# A minibinder against a bacterial peptidyl-prolyl cis-trans isomerase

## The starting design and its target

We began with an 85-residue minibinder, built from two helices and four strands, for which modelling found no convincing placement on the target. That target was a bacterial peptidyl-prolyl cis-trans isomerase, an enzyme that speeds rotation about the peptide bond preceding proline.

Target sequence: MQELQVEKTQHGQGVQAEKGKMVRVHYVGMLQDGTKFDSSRDRGEPIEFPLGVGYVIPGWDQGIAQLRVGDHARLTIPPHLGYGAGGVPGAIPPNATLIFDVELVDVR

Starting binder: QYDFDMSDEDLEKLSEENNVEIIDFIAVEIKKLIYFFLIWKQDGKYYVALFVSKKKKATTPLMVKEFDSLDDVYDFIEDILEKQQ

Modelled complex:
């Protein structure tokens, strides 16, 4: 069973992400074959959510918690930390490994 | 990508293409955000996916949860929505 991989690709100087805080994140989501399935950058606005409380898939909660504002990272998320065996009909296939290029934009 | 007003035909096609039983698709607007819930049954379990969007089509679910019963799915949905009000 693979583990979450977090590879920082740019280092920021801002506030460390912290469980229970609101975070704003830009992302590009891809399947392992390179197929892009979503991007907040295409929408021009980061998403905002409370970190570490199960509001997003576990791979995001665990991966983004390791970042500080201004960091860019690639998250490689195994299925059990993503959308699992069920996937999401019409969007994410079953047992998908996910790749997210993320930027932590803000912590409040 | 999921449109807010998917037709019954769209849902049936989704069910057939993914070999699942789509049970419901719920959209609720709270404070200018639209919360989308896709609910389906597969292999004796019930699943719900949450999407949140400002006026754009839903694209990637924020999370997916598995439950043993449909009542638990609707309880979860109610809890999410109450916290947003």

All structures and outcomes here are computational predictions from a structural model, plausible but not measured by experiment. Each trial made substitutions in the binder and was compared with the template, meaning the best design up to that point.

## Strand 4, the loop before it and the N-terminus

Trial 1 made V64I, and the design ranked better. The binder now took up a defined position, with I64, on strand 4, resting against the target's Y83. Isoleucine keeps the branched shape that suits a strand and adds one carbon, and that extra reach toward an aromatic ring may have helped seat the binder. This became the template.

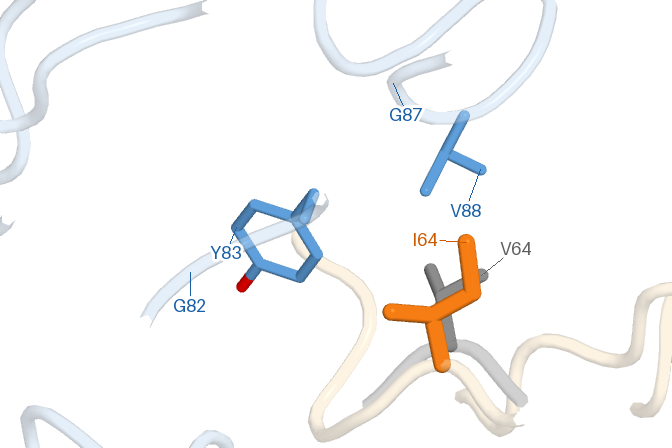
V64I near the target's Y83 and V88, with the old side chain in gray, the new one in orange and target residues in blue. The close-ups each come from a single predicted structure, whose polar contacts are dashed; the text counts only contacts that most of the models share.

Trial 2 combined Y2F/M63S, and predicted affinity was higher. Near the binder's N-terminus, Y2 had touched the target's G90 and hydrogen-bonded to the backbone of P89. Phenylalanine gave up that bond and lay against G90 and A91. On strand 4, M63 had leaned on the target's Y55 and V56, whereas serine kept the V56 contact and hydrogen-bonded to the backbone of Y55. The binder's I64 also reached the target's V88. A short hydroxyl side chain is a natural partner for exposed backbone, though we could not divide the credit between the substitutions. Both were carried forward.

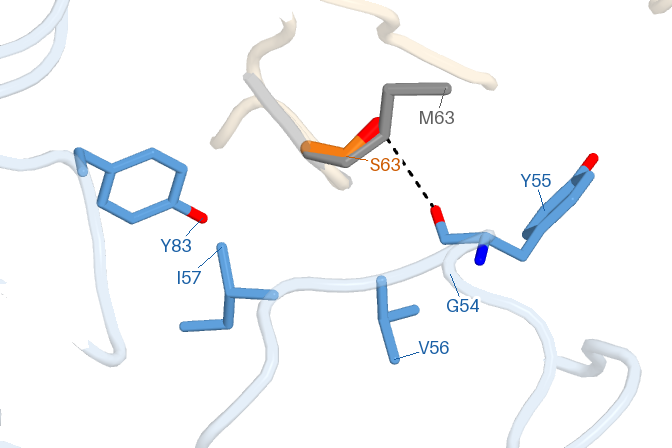
M63S beside the target's G54, Y55, V56 and I57.

With I22R/Y35I/P61A, in trial 3, the binder was far less likely to bind, by the model, and it no longer had a reliable placement. In the template, I22 on strand 1 lay against the target's P89, and Y35 on strand 2 only grazed Y55. The binder's P61, in the loop before strand 4, nestled among the target's Y83, V88, A91 and I92 and made a backbone hydrogen bond to Y83. Putting a charge beside P89 or shrinking the proline could each have been costly, but this trial could not separate them.

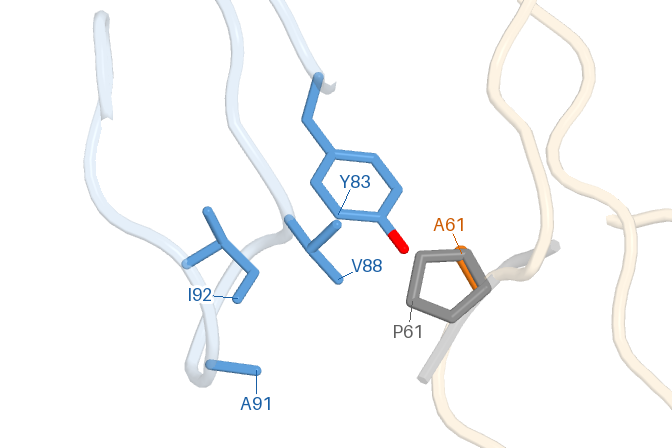
P61A with the target's Y83, V88, A91 and I92.

Trial 4, Q1H/T60V/S63A, ranked far worse, again without a dependable binding position. The binder's Q1 had merely brushed the target's G90. Its T60, however, had sat against the target's F37 and D38 and hydrogen-bonded to D38, while S63 had bonded to the backbone of Y55. Valine and alanine are close in size to the residues they replaced but have no hydroxyl. Losing those polar links was a reasonable explanation, although neither loss was tested alone.

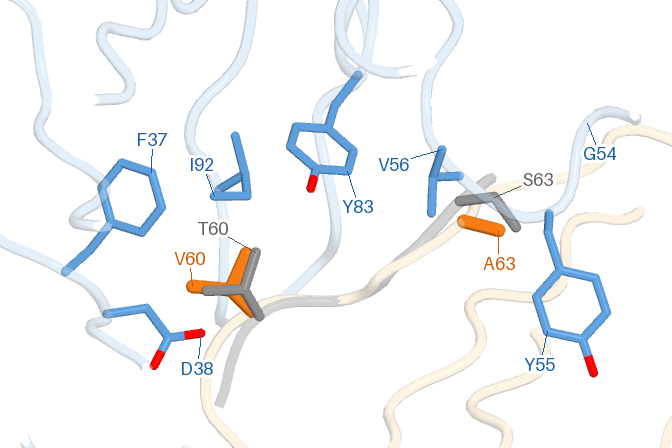
T60V and S63A, shown with target residues including F37, D38, Y55 and V56.

In trial 5, P61Y on its own was predicted to destabilize the complex severely. Tyrosine preserved the backbone hydrogen bond to the target's Y83 and the contact with A91, but lost proline's packing against Y83, V88 and I92. The binder's F2, I22 and I64 also came away from the target's G90, P89 and V88, respectively, and a new contact from binder I80 to target Y55 did not compensate. The large ring probably could not fit where the compact proline had been. We stayed with the template from trial 2.

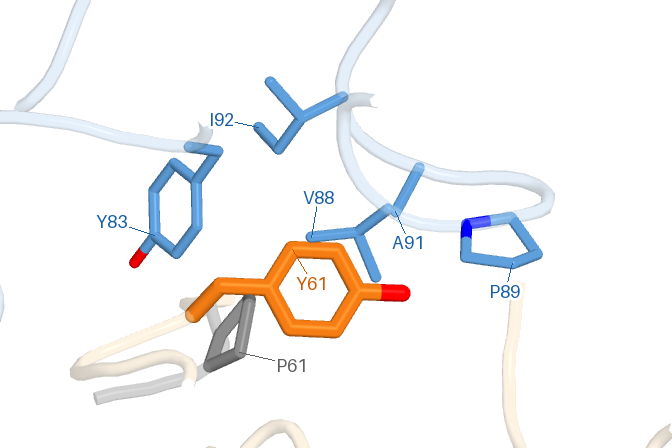
P61Y among the target's Y83, V88, P89, A91 and I92.

## Helix 2, the loop at position 61 and strand 2

Trial 6 introduced Q84N, which made binding more likely, by the model. This position on the binder's second helix only skimmed the target's Y55, both before and after the change. Asparagine carries the same amide on a shorter arm, but the contacts offered no clear reason for the gain. N84 joined the template.

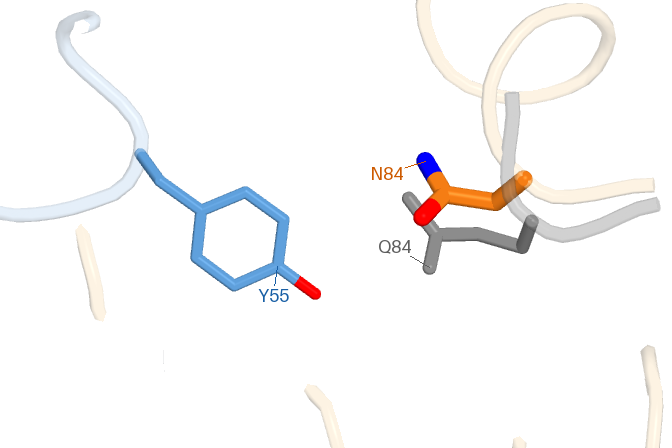
Q84N next to the target's Y55.

Trial 7 tested P61A alone, and predicted affinity was much lower. Alanine still made the backbone hydrogen bond to the target's Y83, but no longer packed against Y83, V88, A91 or I92. The binder's A49 and F51 lost their contacts with the target's V88 and A91, although binder T60 gained a backbone bond to target D38.

Notice that a larger and a smaller residue had now each kept the bond to Y83 and still fared badly. The proline ring itself seemed to matter, by filling the hydrophobic hollow, stiffening the loop, or both.

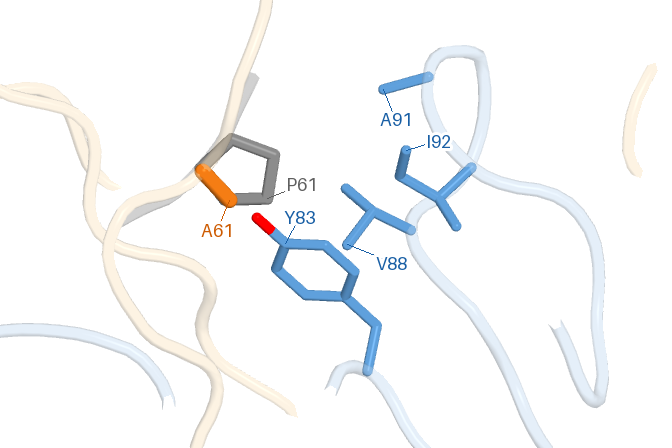
P61A facing the target's Y83, V88, A91 and I92.

F36M, in trial 8, was predicted to stabilize the complex. Neither side chain at this strand 2 position made lasting contact with the target, and the binder actually lost contacts from F51 to the target's A91 and from T59 to D38. The interface therefore did not explain the result. Perhaps the more flexible methionine eased packing within the binder. It was carried forward.

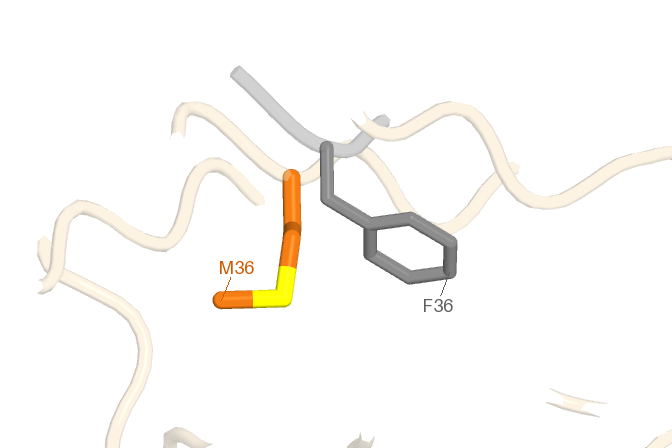
F36M in the binder, with no target residue close enough to be drawn.

## Helix 1 and the binder's sheet

Trial 9 brought together L14W/N18Y/L62M and ranked far worse, leaving the model unsure where the binder sat. L14 and N18, on helix 1, had both rested on the target's P89. L62, on strand 4, had packed against the target's Y55 and formed a backbone-to-backbone hydrogen bond with I57. Aromatic rings often stack well on proline, but two bulky additions may have crowded this spot. The methionine's share of the blame was unknown.

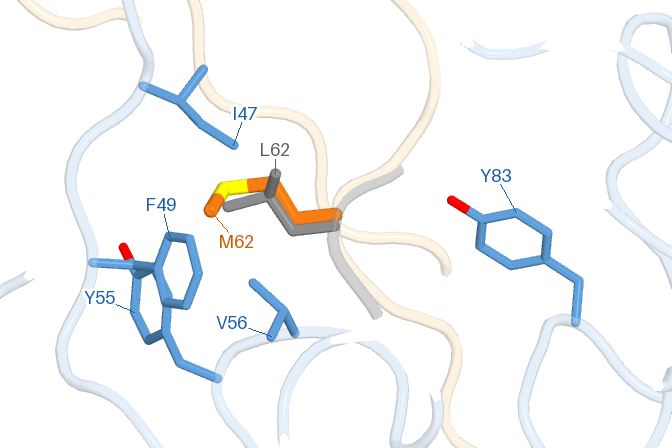
L62M near the target's I47, F49, Y55 and V56.

For trial 10, L38F/L50K/L62M, predicted affinity fell sharply. The substituted residues kept their predecessors' contacts: binder F38 touched the target's P89, K50 lightly touched Y55, and M62 retained both the Y55 packing and the backbone bond to I57. The changes appeared elsewhere. The binder's I22 left the target's P89, P61 left I92, and S63 lost its bond to the Y55 backbone, while binder V52 gained a contact with Y55. That suggested a subtly disturbed fit, which we could not pin on any one substitution.

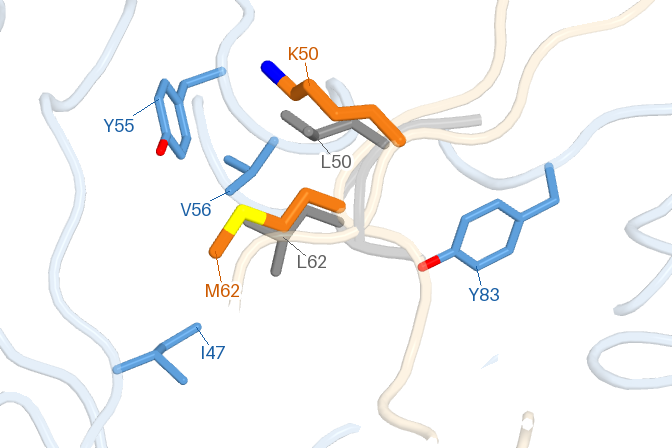
L62M and L50K with the target's I47, Y55, V56 and Y83.

Trial 11, F67Y, left the ranking essentially unchanged. This strand 4 position had no persistent contact with the target as either residue, so the added hydroxyl presumably had little to gain or disrupt. The template kept phenylalanine.

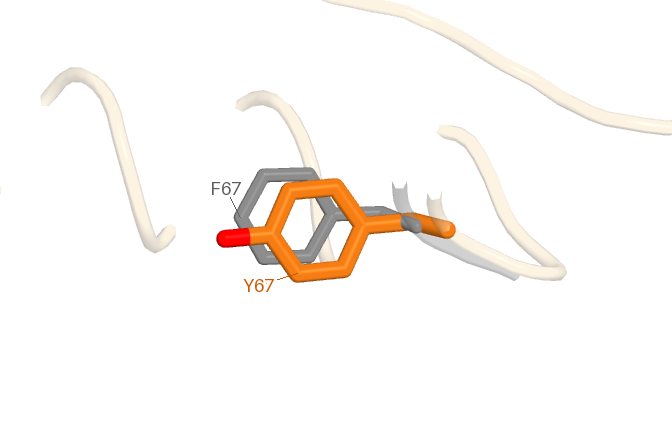
F67Y on the binder, with no target residue near enough to appear.

Trial 12 paired Q1I/F51E, and the model judged binding much less likely. The binder shifted on the target. Where Q1 had just reached the target's G90, isoleucine packed against F37, D38 and A91, while position 51, on strand 3, had no stable target contact before or after. New contacts joined binder K57 to target R43, P61 to I47, and the L62 backbone to Y83. Meanwhile the binder's F2, L14 and A49 left the target's G90, P89 and V88. The new hydrophobic terminus may have favored a poorer arrangement, or replacing an aromatic residue with a charge may have unsettled the binder's sheet.

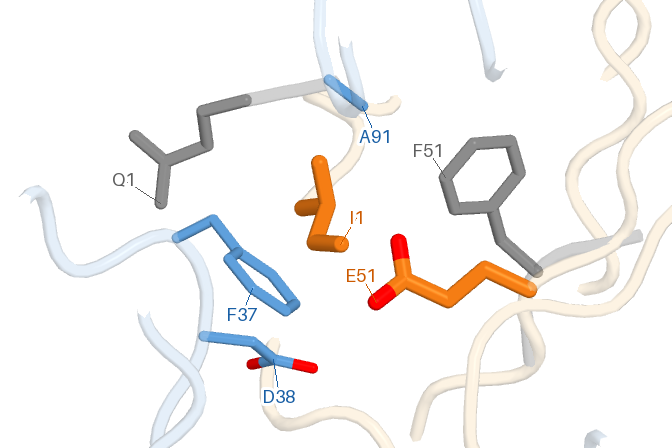
Q1I and F51E, with the old binder laid onto the new pose and the target's F37, D38 and A91 drawn.

Trial 13 isolated L14W, which was predicted to destabilize the complex greatly. Leucine had packed against the target's P89, but with tryptophan the model could not place the binder with any confidence. This substitution was thus sufficient to produce the kind of loss seen in trial 9. Most likely the indole was too bulky for the space around this part of helix 1.

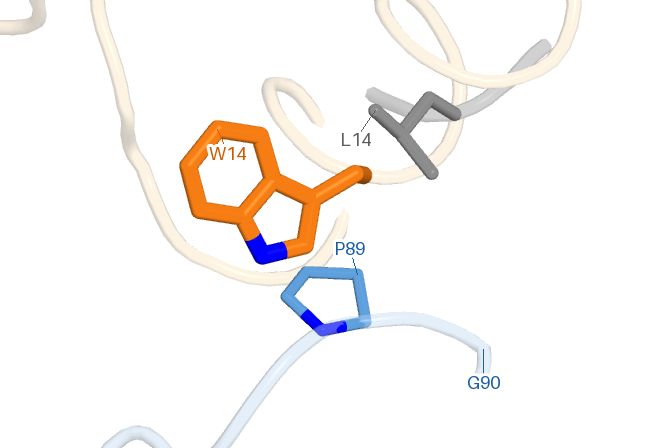
L14W beside the target's P89 and G90.

L62E, in trial 14, also ranked far worse and left no well-defined complex. Leucine had supplied packing against the target's Y55 along with the backbone bond to I57. Glutamate could in principle make the same backbone bond, so the side chain was the likely problem. Its carboxylate would have to shed water to sit in largely hydrophobic surroundings.

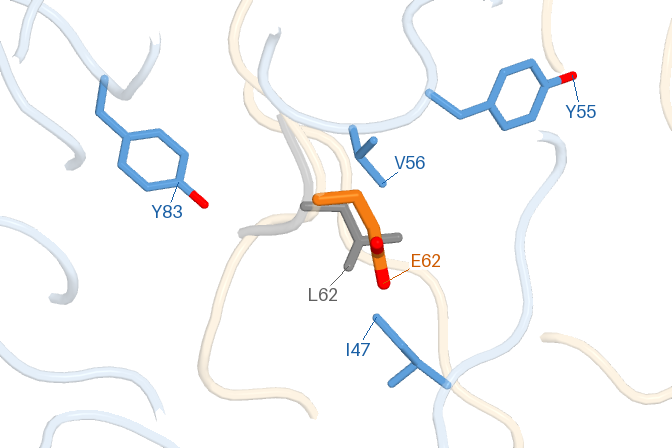
L62E among the target's I47, Y55, V56 and Y83.

With trial 15, L14F/S63W/N84I, predicted affinity was far lower and the binder's placement became uncertain. In the template, L14 touched the target's P89, S63 touched V56 and bonded to the Y55 backbone, and N84 by now hydrogen-bonded to Y55 too. The substitutions put an aromatic ring at position 14, replaced a small hydroxyl side chain with a very large one, and removed an amide. Crowding and lost hydrogen bonds were both plausible causes. The template remained that of trial 8.

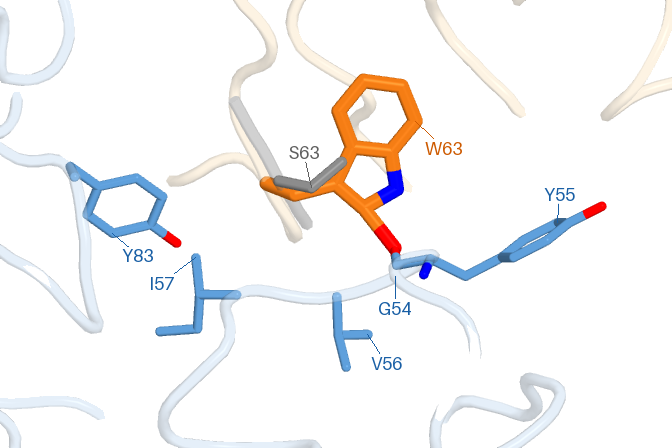
S63W alongside the target's G54, Y55, V56 and I57.

## The rim of the interface

Trial 16 made K55R/T59K/E82L, and the design was more likely to bind, by the model. The binder's loop residue K55 had no regular partner, but arginine lay against the target's R43 and hydrogen-bonded to its backbone. Binder T59 had only brushed the target's F37 and A91, whereas lysine packed against D38. Position 82, on the binder's second helix, stayed clear of the target, and binder P61 lost its contact with target I92. Arginine's reach toward the backbone and a positive charge near D38 might both have helped, although no salt bridge to D38 was seen and no substitution was isolated. All three entered the template.

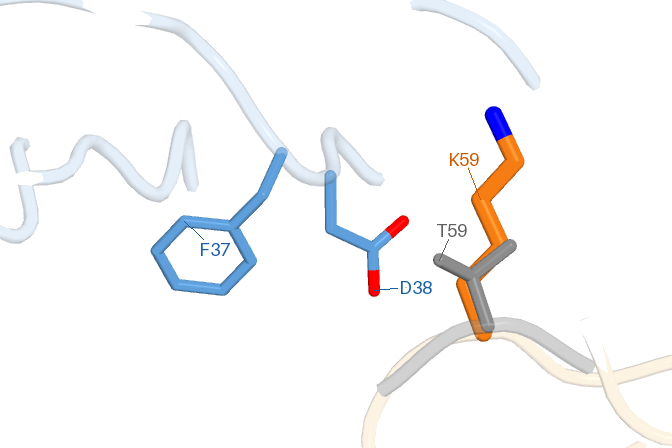
T59K next to the target's F37 and D38.

Trial 17, I22V/F67Y/V73A, gave about the same predicted affinity. Shortening the binder's I22 to valine removed its contact with the target's P89, and binder A49 came away from target V88. Positions 67 and 73, the latter on helix 2, had no sustained target contact either way. Those lost contacts appeared dispensable, at least in this combination, and the template was retained.

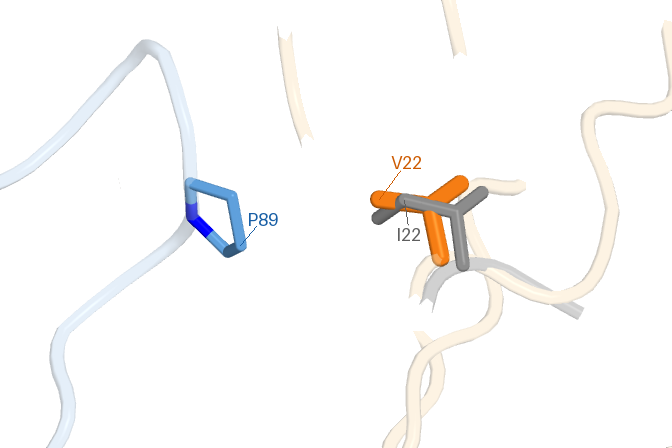
I22V near the target's P89.

## What the target wants from a binder

The best design was that of trial 16, carrying Y2F/F36M/K55R/T59K/M63S/V64I/E82L/Q84N. It ranked far better than the start and had a confidently predicted interface.

Final binder: QFDFDMSDEDLEKLSEENNVEIIDFIAVEIKKLIYMFLIWKQDGKYYVALFVSKRKKAKTPLSIKEFDSLDDVYDFIEDILLKNQ

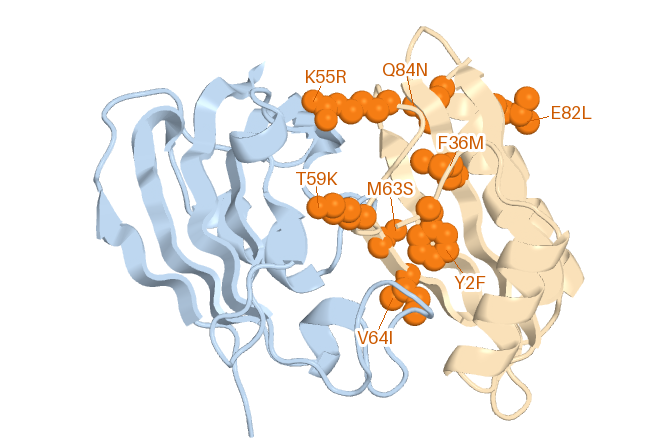
The whole final complex, with the target in pale blue, the binder in pale orange and side chains that differ from the start as orange spheres.

The predictions favored an interface centered on binder positions 60 to 64. The clearest preference was for proline at 61, packed against the target's Y83 and V88 and bonded through its backbone to Y83. Leucine suited position 62, where it ended up against the target's V56 with its backbone bonded to I57, and isoleucine suited 64, against Y83 and V88. Small hydroxyl side chains appeared to suit 60 and 63, bonding to the target's D38 and Y55 backbone, though that evidence came from combined substitutions.

The target's V88, P89 and G90 formed a second, mostly nonpolar site. The binder's L14, N18, V20, I22, L38 and W40 surrounded P89, with W40 and A49 on V88 and F2 on G90. Around the rim, the favored design used polar side chains: K54 in a salt bridge with the target's E45, R55 and K65 bonded to the backbones of R43 and G54, and K59 beside D38. On helix 2, the binder's I80 and N84 met the target's Y55.

The predictions argued most directly against replacing P61, putting an acid at 62 or forcing tryptophan into 14. They favored keeping the snug central fit and making modest adjustments around it, since added contacts did not help when that fit was disturbed.